# Redesigning a nanobody against a MerR family regulator, one step at a time

The target is a MerR family transcriptional regulator from Bacillaceae, possibly a single domain of the full protein. The binder is a nanobody, and each chain is numbered straight through from its first residue.

Target sequence: MEGVITIYKIGEVAKNLGVKEHTLRYYEQIGLIVPKRNENNIRLYSDEDQNWVEFVLHMKETGMTLENLKKYIDYSNKGNELDNLLDILYEHKKNVKNRLKMYEDNLMLLEKKIHFYEESRKPEKEQDLFRRFVEDHS

Starting nanobody sequence: QVQLVESGGGLVQPRGSLRLSCAASGFLLAFLGVSWYRQAPGKEREMVSTISPFSGKKNYSDSVKGRFTISRDNAKNTVYLHMNSLKPEDTAVYYCNAKLPAGSPWGQGTQVTVSS

The predicted pose of the binder on its target:
């Protein structure tokens, strides 16, 4: 044993991270993760492997393409590719900013809708004022 | 320049306590998985604790569970290992490591010696 704390099988990693097993297999196929295998060819993930998968999933959730994430890893492994790494990070930053703007706009719309329905629930006083106006001018 | 610097080791009596620090320079530890390892003389390096990058989930080896606590202070760009109830078996050089795409740098470690 390599002195690791916990060893996970693919199903446990998928459950812990809320992802499907086929996604983890695909990430291995394209080189994003490289779990070890036991004598029966069963994938074994360390805590570090699971932490790495968590990072990959988060970058995907925030908008990094799998292609750019793979390029990022490749450049990182080669070393001395700082300009290329920065280009990918700036592109990702732009994508994250665009998503933030989209959520901000959606929140503003949602707040307007909530306000409209809250005003529509206003108590009988407004109905009473309208009724009084109609009665006083009839 | 990317560096990890471990500190806080020393000589301590059994049942004593120490706090180890893992400070990063040249990069941010925030949102990275960080692990503590130790290597006793003549033994292979073993992981003793880890903290996940986003969820903050912590794990500990059976040999240290209940005695050690990993924590993260993103404002100081530092991860700690709080060690309590120290035993002579905890004597080792302690290293931290963060999973980086470029490969994680290893520091020189910090020596922890628990007298017998």
């Amino acid at each position: 044993m390599e002195g690791v704390i916990t060893i996970y099988k693919i199903g446990e990693v998928a459950k812990n991270l809320g992802v499907k097993e086929h996604t983890l297999r695909y990430y291995e196929q394209i080189g994003l993760i490289v779990p070890k295998r036991n004598e029966n060819n069963i994938r074994l993930y360390s805590d570090e492997d699971q932490n790495w998968v968590e990072f990959v999933l988060h970058m995907k959730e925030t908008g990094m393409t799998l292609e750019n994430l793979k390029k990022y890893i490749d450049y990182s492994n080669k070393g001395n590719e700082l300009d290329n790494l920065l280009d990918i990070l700036y592109e990702h930053k732009k994508n994250v900013k665009n998503r933030l703007k989209m959520y901000e706009d959606n929140l503003m719309l949602l707040e307007k809708k909530i306000h409209f329905y809250e005003e529509s629930r206003k108590p009988e006083k407004e109905q009473d004022l309208f009724r009084r106006f109609v009665e006083d001018h009839s | 320049q990317v560096q990890l610097v471990e500190s806080g080791g020393g000589l301590v009596q059994p049942r004593g306590s120490l706090r180890l620090s893992c400070a990063a320079s040249g990069f941010l530890l925030a949102f990275l998985g960080v692990s503590w390892y130790r290597q006793a003389p003549g033994k292979e390096r073993e992981m003793v604790s880890t903290i996940s990058p986003f969820s903050g989930k912590k794990n500990y080896s059976d040999s240290v569970k209940g005695r050690f606590t990993i924590s993260r202070d993103n404002a100081k760009n530092t991860v700690y290992l709080h060690m309590n109830s120290l035993k002579p078996e905890d004597t080792a050089v302690y290293y931290c490591n963060a999973k980086l795409p470029a490969g994680s740098p290893w520091g020189q470690g910090t020596q922890v010696t628990v007298s017998s």

Every structure and every binding outcome described here is computed, not measured.

## Step 1: F31W

The first substitution replaces Phe31, in CDR1 of the nanobody, with tryptophan. It is predicted to strengthen binding by a plain margin, so Trp31 is carried forward.

In the starting design, Phe31 makes only slight contact with the target's Phe55. Trp31 reaches further, resting against the target's Phe55, Met59 and Leu89. The larger aromatic side chain probably helps by covering more of this nonpolar surface. Elsewhere, the backbone of the binder's Ala102, in CDR3, gains a hydrogen bond to the target's Asn77.

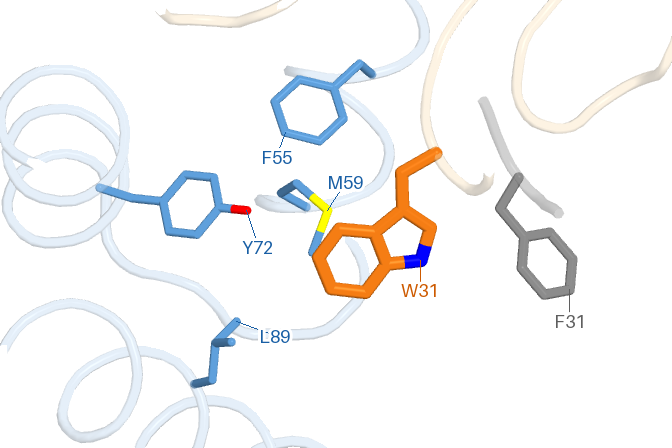
Close-up of F31W, with the old side chain in gray, the new one in orange and the target's residues, including Phe55, Met59 and Leu89, in blue. These views use one predicted model apiece and draw its polar contacts as dashes; the description keeps to bonds found in a majority of the models.

## Step 2: F54R

This step replaces Phe54, in CDR2, with arginine. The substitution is predicted to weaken binding severely, and the best design so far keeps Phe54.

Phe54 sits against the target's Glu54, Phe55 and His58, while its backbone hydrogen-bonds to Glu54. With Arg54, the model no longer settles on a trustworthy placement, so the new contacts cannot be read. Arginine's charge might seem a match for the acidic Glu54, but it comes at the cost of a nonpolar side chain beside Phe55, which is a likely part of the problem.

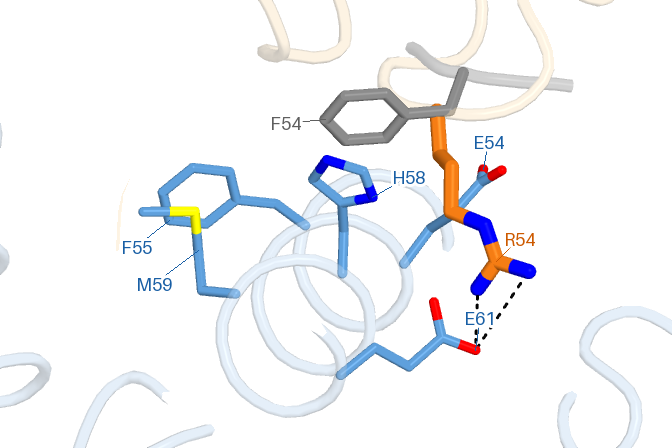
Close-up of F54R, showing the old and new side chains near the target's Glu54, Phe55 and His58.

## Step 3: I51P

Here Ile51, also in CDR2, becomes proline. Binding is predicted to be far weaker, and Ile51 stays.

Ile51 has only a glancing contact with the target's Asn51, and the Pro51 variant has no reliably predicted arrangement to compare with it. So small a contact does not explain so large a loss. The cause may lie in how the nanobody holds its own loop, but the contacts cannot show that.

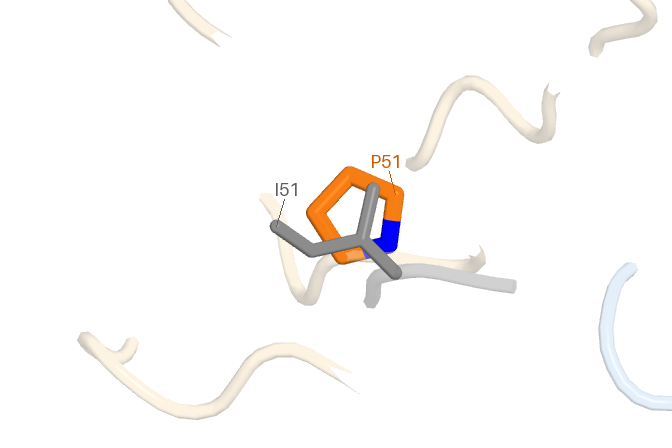
Close-up of I51P, showing the old and new side chains, with no target residue close enough to be drawn.

## Step 4: S35D/P101K

Two substitutions are made together: Ser35 in CDR1 becomes aspartate, and Pro101 in CDR3 becomes lysine. The pair is predicted to impair binding greatly, so neither is kept.

Ser35 lies at the edge of contact with the target's Glu48. Pro101 rests against the target's Trp52 and Ile73. The model gives no dependable pose for the double variant. Both newcomers are charged and larger than the residues they replace, which may suit these places poorly, but the step cannot say which of them does the harm.

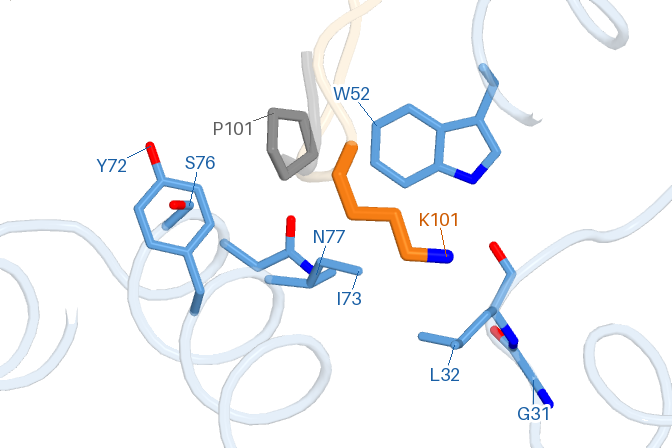
Close-up of P101K, with the variant laid onto the earlier design's pose, near the target's Trp52, Ile73 and Asn77.

## Step 5: P53F/A102V

This step replaces Pro53 in CDR2 with phenylalanine and Ala102 in CDR3 with valine. Together they are predicted to weaken binding by a large margin, and the best design so far is unchanged.

Pro53 lies against the target's Asn51 and Glu54. Ala102 touches the target's Asn77 and hydrogen-bonds to it through its backbone. Where the double variant would sit is left uncertain by the model. Both new side chains are bulkier than the old ones, so crowding is a possible reason, though the two effects cannot be separated.

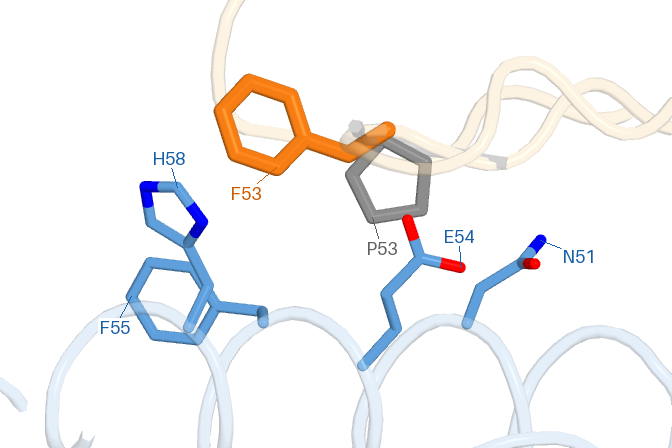
Close-up of P53F, with the variant laid onto the earlier design's pose, near the target's Asn51, Glu54 and Phe55.

## Step 6: N97G

Asn97, at the start of CDR3, is replaced by glycine. The substitution is predicted to impair binding heavily, and Asn97 remains.

Asn97 has no lasting contact with the target even before the change, and the Gly97 variant yields no pose firm enough to interpret. The interface contacts therefore do not account for the loss. Glycine removes the whole polar side chain, so Asn97 may matter within the nanobody itself rather than at the interface.

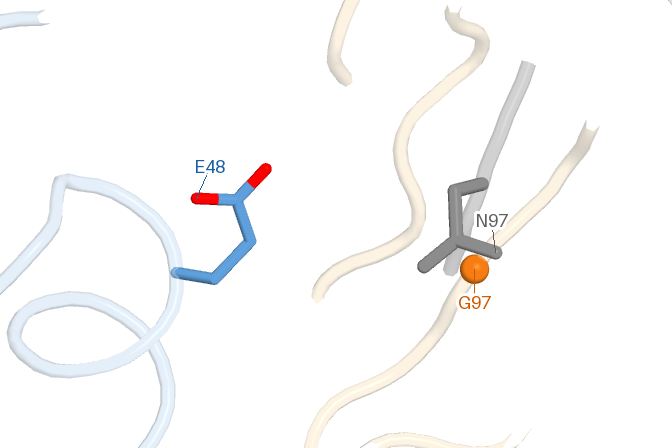
Close-up of N97G, showing the old and new side chains near the target's Glu48.

## Step 7: W31F/A102V

Two substitutions come together again: Trp31 returns to the starting phenylalanine, and Ala102 becomes valine. Binding is predicted to be much weaker, so the best design so far keeps Trp31 and Ala102.

This time the contacts can be compared. Trp31 covers the target's Phe55, Met59 and Leu89, whereas Phe31 only grazes Phe55. Ala102 gives up both its contact with the target's Asn77 and its backbone hydrogen bond there, and Val102 finds no stable replacement. Farther away, the backbone of the binder's Lys58 loses a hydrogen bond with the backbone of the target's Met1, and the binder's Lys65 no longer rests on Gly3. The smaller aromatic ring at position 31 may contribute, but the pairing leaves the blame undivided.

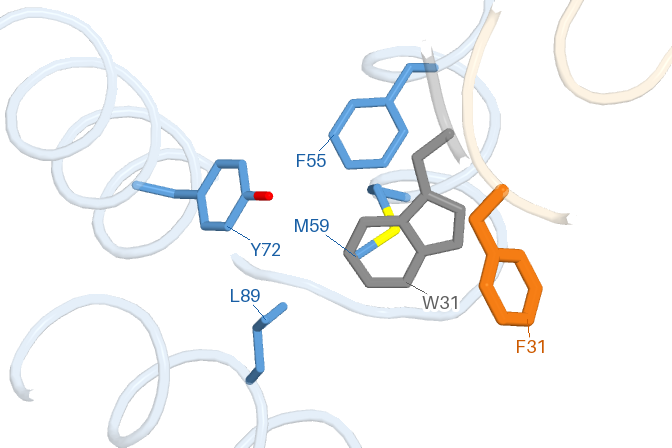
Close-up of W31F, showing the old and new side chains near the target's Phe55, Met59 and Leu89.

## Step 8: P101S

Pro101, in CDR3, is replaced by serine, this time alone. Predicted binding is about the same, and since there is no gain, Pro101 is retained.

Pro101 contacts the target's Trp52 and Ile73. Ser101 still touches Trp52, loses Ile73 and forms a hydrogen bond to Asn77. A small polar side chain seems to trade nonpolar contact for a polar one at little net cost. Contacts also shift in the framework and CDR2: Met47 gains a backbone hydrogen bond with the target's Gly3, while Lys58 loses its backbone bonds with Met1 and Gly3. Phe54 gains contact with the target's Met59, and Asn59 exchanges a hydrogen bond to the backbone of Gly3 for one to Thr6.

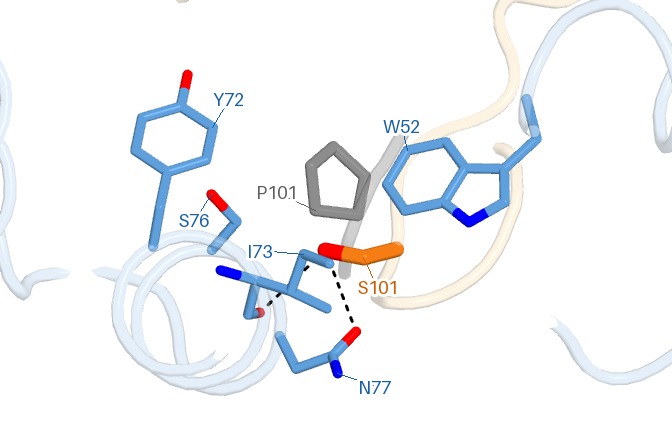
Close-up of P101S, showing the old and new side chains near the target's Trp52, Ile73 and Asn77.

## Step 9: I51V

Ile51 in CDR2 is tried as valine, a close relative. Even so, the substitution is predicted to weaken binding greatly, and Ile51 stays in place.

The slight touch between Ile51 and the target's Asn51 is not kept by Val51, and the binder's Lys65 loses its contact with the target's Gly3. These are small changes beside a large predicted loss. Valine, like the proline tried earlier, is smaller than isoleucine, so this position may need the full side chain to support the loop.

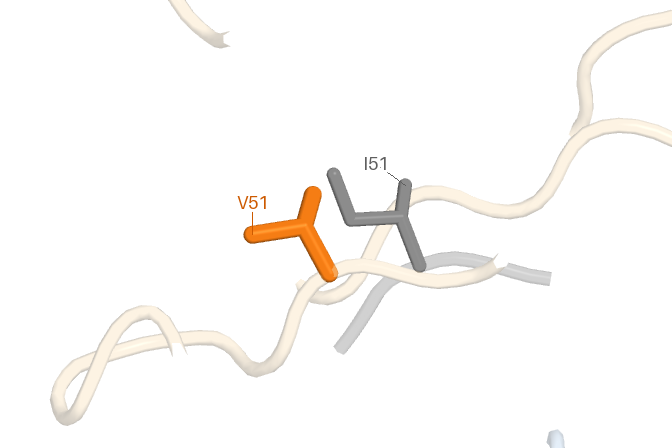
Close-up of I51V, showing the old and new side chains, with no target residue close enough to be drawn.

## Step 10: F54I/L100Y

This step changes Phe54 in CDR2 to isoleucine and Leu100 in CDR3 to tyrosine. The pair is predicted to improve binding plainly, and both substitutions join Trp31 in the best design so far.

Ile54 keeps what Phe54 had: contact with the target's Glu54, Phe55 and His58, and the backbone hydrogen bond to Glu54. The larger visible change is at position 100. Leu100 has no steady contact with the target, whereas Tyr100 lies against Glu48, Asp49 and Trp52 and hydrogen-bonds to Asp49. Tyrosine combines an aromatic ring with a polar hydroxyl, which plausibly suits this mixed surface.

Nearby, the binder's Ser52 gains a hydrogen bond to the target's Glu54, and Pro53 shifts its contact from Glu54 to Phe55. Trp31 loses touch with Leu89. The gain belongs to the pair, since neither substitution is tested alone here.

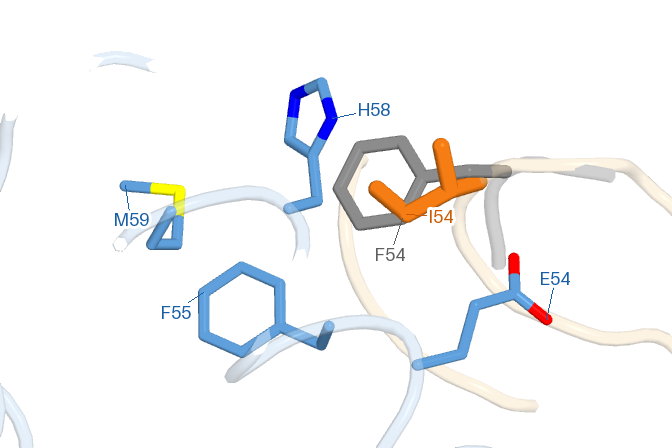
Close-up of F54I, showing the old and new side chains near the target's Glu54, Phe55, His58 and Met59.

## Step 11: I54R

Arginine is tried again at position 54, now in place of isoleucine. Binding is predicted to be far weaker, so Ile54 is kept.

Ile54 contacts the target's Glu54, Phe55 and His58 and has a backbone hydrogen bond to Glu54. For Arg54, the predicted placement is too uncertain to interpret. As with the earlier arginine, a charged side chain is probably a poor substitute for a nonpolar one beside Phe55.

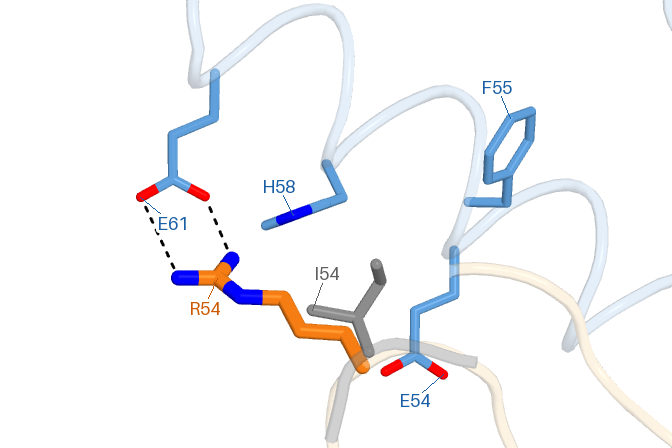
Close-up of I54R, showing the old and new side chains near the target's Glu54, Phe55 and His58.

## Step 12: I51V

Valine at position 51 is now tested alongside Ile54 and Tyr100. It is again predicted to impair binding by a large margin, and Ile51 remains.

Val51 keeps the same faint contact with the target's Asn51 that Ile51 has. The one listed loss is the contact between the binder's Lys65 and the target's Gly3. That hardly explains the size of the drop, although valine's smaller side chain may again support the loop less well.

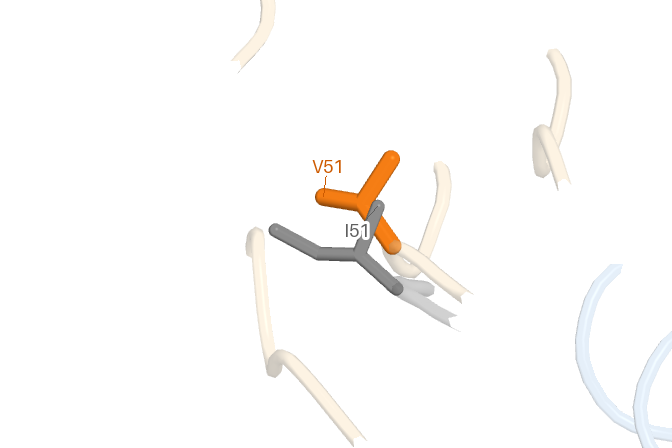
Close-up of I51V in the design carrying Ile54 and Tyr100, with no target residue close enough to be drawn.

## Step 13: S52L

Ser52, in CDR2, is replaced by leucine. The substitution is predicted to weaken binding severely, and the serine is retained.

Ser52 touches the target's Asn51 and hydrogen-bonds to Glu54. No trustworthy pose emerges for Leu52. Its side chain is larger and nonpolar, so it cannot supply a hydrogen bond to Glu54, a likely disadvantage on this polar patch.

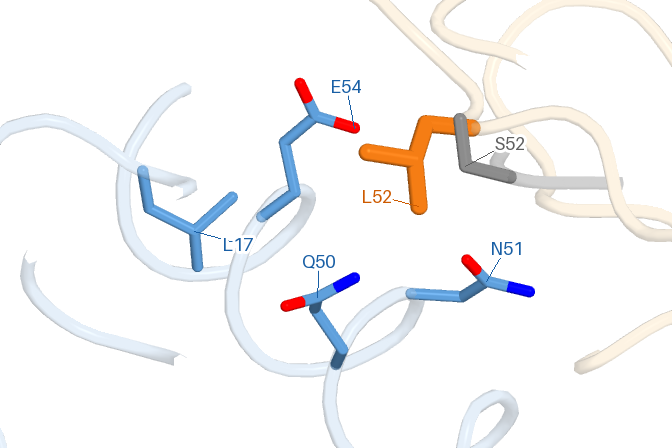
Close-up of S52L, showing the old and new side chains near the target's Asn51 and Glu54.

## Step 14: K58T

Lys58, near the end of CDR2, becomes threonine. Binding is predicted to suffer a large loss, and Lys58 stays.

The backbone of Lys58 shares a hydrogen bond with the backbone of the target's Gly3. The model cannot place the Thr58 variant with confidence. Because threonine also has a backbone that could make such a bond, the known contact does not explain the result. Losing lysine's length and positive charge may matter, but no side-chain contact shows how.

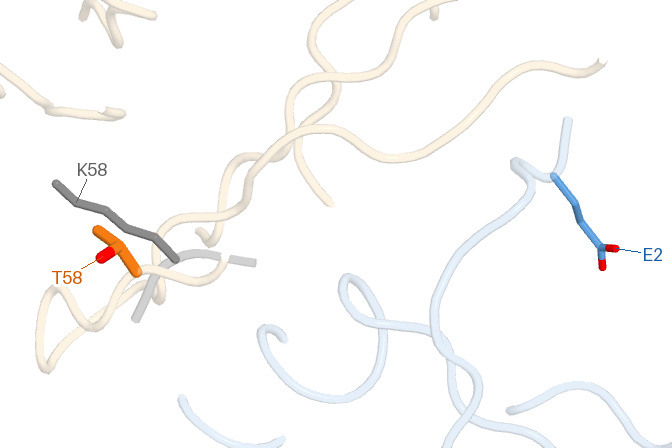
Close-up of K58T, showing the old and new side chains near the target's Glu2.

## Step 15: Y100I

Tyr100, in CDR3, is replaced by isoleucine. The substitution is predicted to weaken binding greatly, so the best design so far keeps its tyrosine.

Tyr100 rests against the target's Glu48, Asp49 and Trp52 and hydrogen-bonds to Asp49. The pose with Ile100 is not reliable enough to read. Isoleucine has neither an aromatic ring nor a hydroxyl, and the loss of those features is a reasonable explanation.

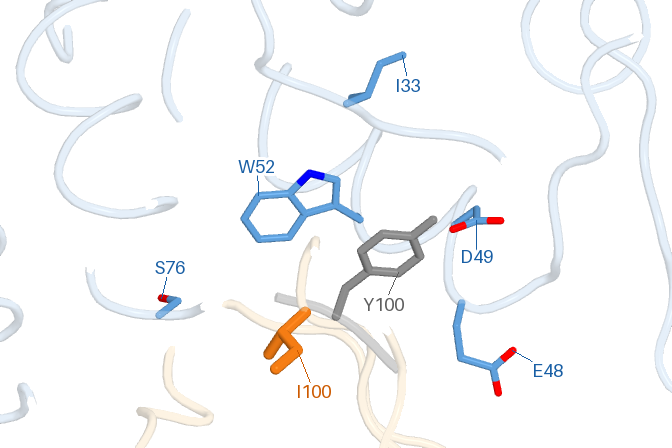
Close-up of Y100I, showing the old and new side chains near the target's Glu48, Asp49 and Trp52.

## Step 16: P53F/Y100L

Pro53 in CDR2 becomes phenylalanine, while Tyr100 in CDR3 returns to the starting leucine. Together they are predicted to impair binding severely, and neither is adopted.

Pro53 contacts the target's Asn51 and Phe55, and Tyr100 contacts Glu48, Asp49 and Trp52, with a hydrogen bond to Asp49. The double variant has no well-defined predicted position. Leucine, like isoleucine, cannot replace tyrosine's polar and aromatic contacts, which may account for part of the loss. The share due to Phe53 remains unknown.

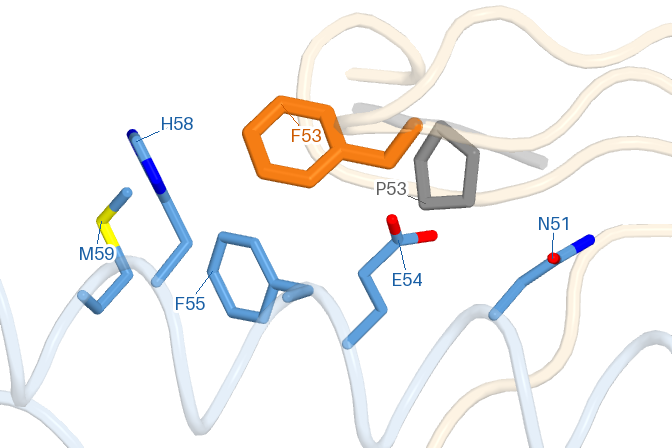
Close-up of P53F, showing the old and new side chains near the target's Asn51, Glu54 and Phe55.

## Step 17: S35K/S52V

Two serines are replaced: Ser35 in CDR1 by lysine and Ser52 in CDR2 by valine. The pair is predicted to weaken binding by a wide margin, and both serines stay.

Ser35 hydrogen-bonds to the target's Glu48. Ser52 touches Asn51 and hydrogen-bonds to Glu54. The model offers no settled pose for the variant. Valine's nonpolar side chain cannot replace the hydrogen bond to Glu54, a likely handicap. Lysine's charge is opposite to that of Glu48, yet any attraction does not rescue the pair.

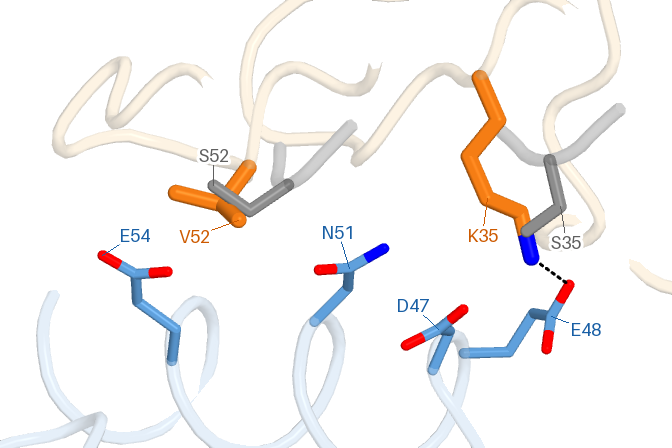
Close-up of S35K and S52V, showing the old and new side chains near the target's Asp47, Glu48, Asn51 and Glu54.

## Step 18: N59H

Asn59, in CDR2, becomes histidine. This substitution is predicted to impair binding greatly, and Asn59 is retained.

Asn59 is closely involved with the target. Its side chain hydrogen-bonds to the backbone of Gly3 and to Tyr8 and Asp47, and it also lies against Gly3, Val4 and Ile5. No dependable arrangement is predicted for His59. Histidine is larger and carries a ring, so it may not fit where the compact asparagine does.

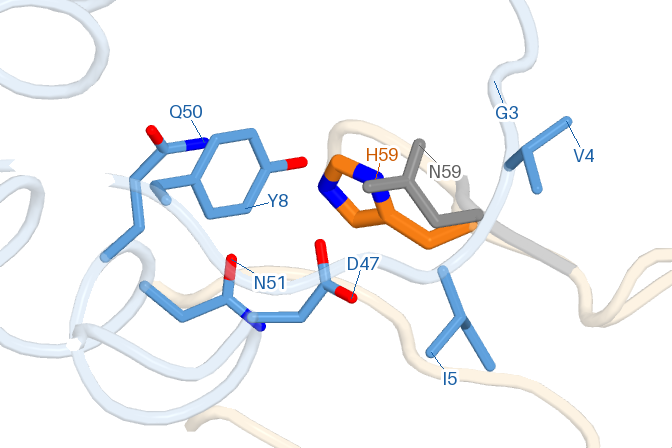
Close-up of N59H, with the variant laid onto the earlier design's pose, near the target's Gly3, Ile5, Tyr8 and Asp47.

## The overall best design

The overall best is the design reached with F54I/L100Y, which also carries F31W. Its three differences from the start are Trp31, Ile54 and Tyr100, and it is predicted to bind far better than the starting nanobody.

Final nanobody sequence: QVQLVESGGGLVQPRGSLRLSCAASGFLLAWLGVSWYRQAPGKEREMVSTISPISGKKNYSDSVKGRFTISRDNAKNTVYLHMNSLKPEDTAVYYCNAKYPAGSPWGQGTQVTVSS

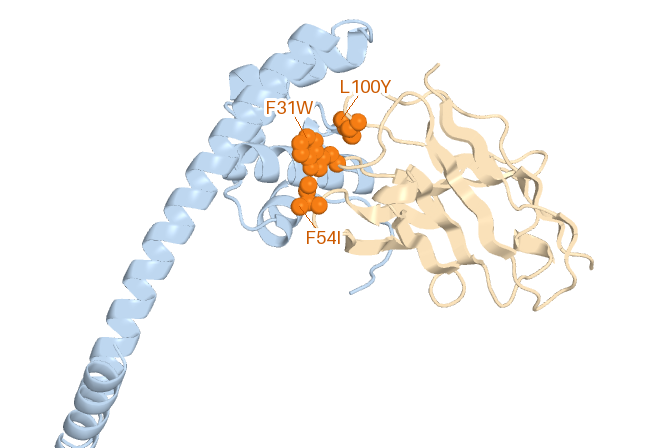
The whole final complex, with the target in pale blue, the binder in pale orange and the side chains that differ from the start as orange spheres.

## What this target wants from a binder

The predictions favor a nanobody that matches a mixed surface: nonpolar patches around the target's Trp52, Phe55 and Met59, set among the acidic residues Asp47, Glu48, Asp49 and Glu54.

At position 31, a large aromatic side chain is favored, and tryptophan does better than phenylalanine when tested alone. Position 54 favors a nonpolar side chain beside Phe55. Arginine fails there in two different backgrounds, despite the nearby Glu54. Position 100 favors tyrosine, which meets both Trp52 and Asp49. Isoleucine alone is much worse, and leucine also fails, though only alongside P53F.

Small polar residues suit the spots where the binder hydrogen-bonds to the target. Asn59 is best left alone, given its many contacts and the failure of histidine. Ser52 faces Asn51 and Glu54, and leucine there is strongly disfavored; valine fails too, but only together with S35K. Ser35 appears best kept, although its charged replacements are tested only in pairs.

Position 101 is more forgiving: proline and serine are predicted to be about equal, while lysine appears only in a failed pair. Bulkier residues at positions 53 and 102 are risky choices, but P53F and A102V are never tested alone, so their separate effects stay open.

Finally, a weak contact does not make a position free to change. Ile51 and Asn97 scarcely meet the target, and Lys58 is seen to meet it only through its backbone, yet every replacement tried at these positions is predicted to cost a great deal. The predictions favor preserving them while improving the side chains that face the target directly.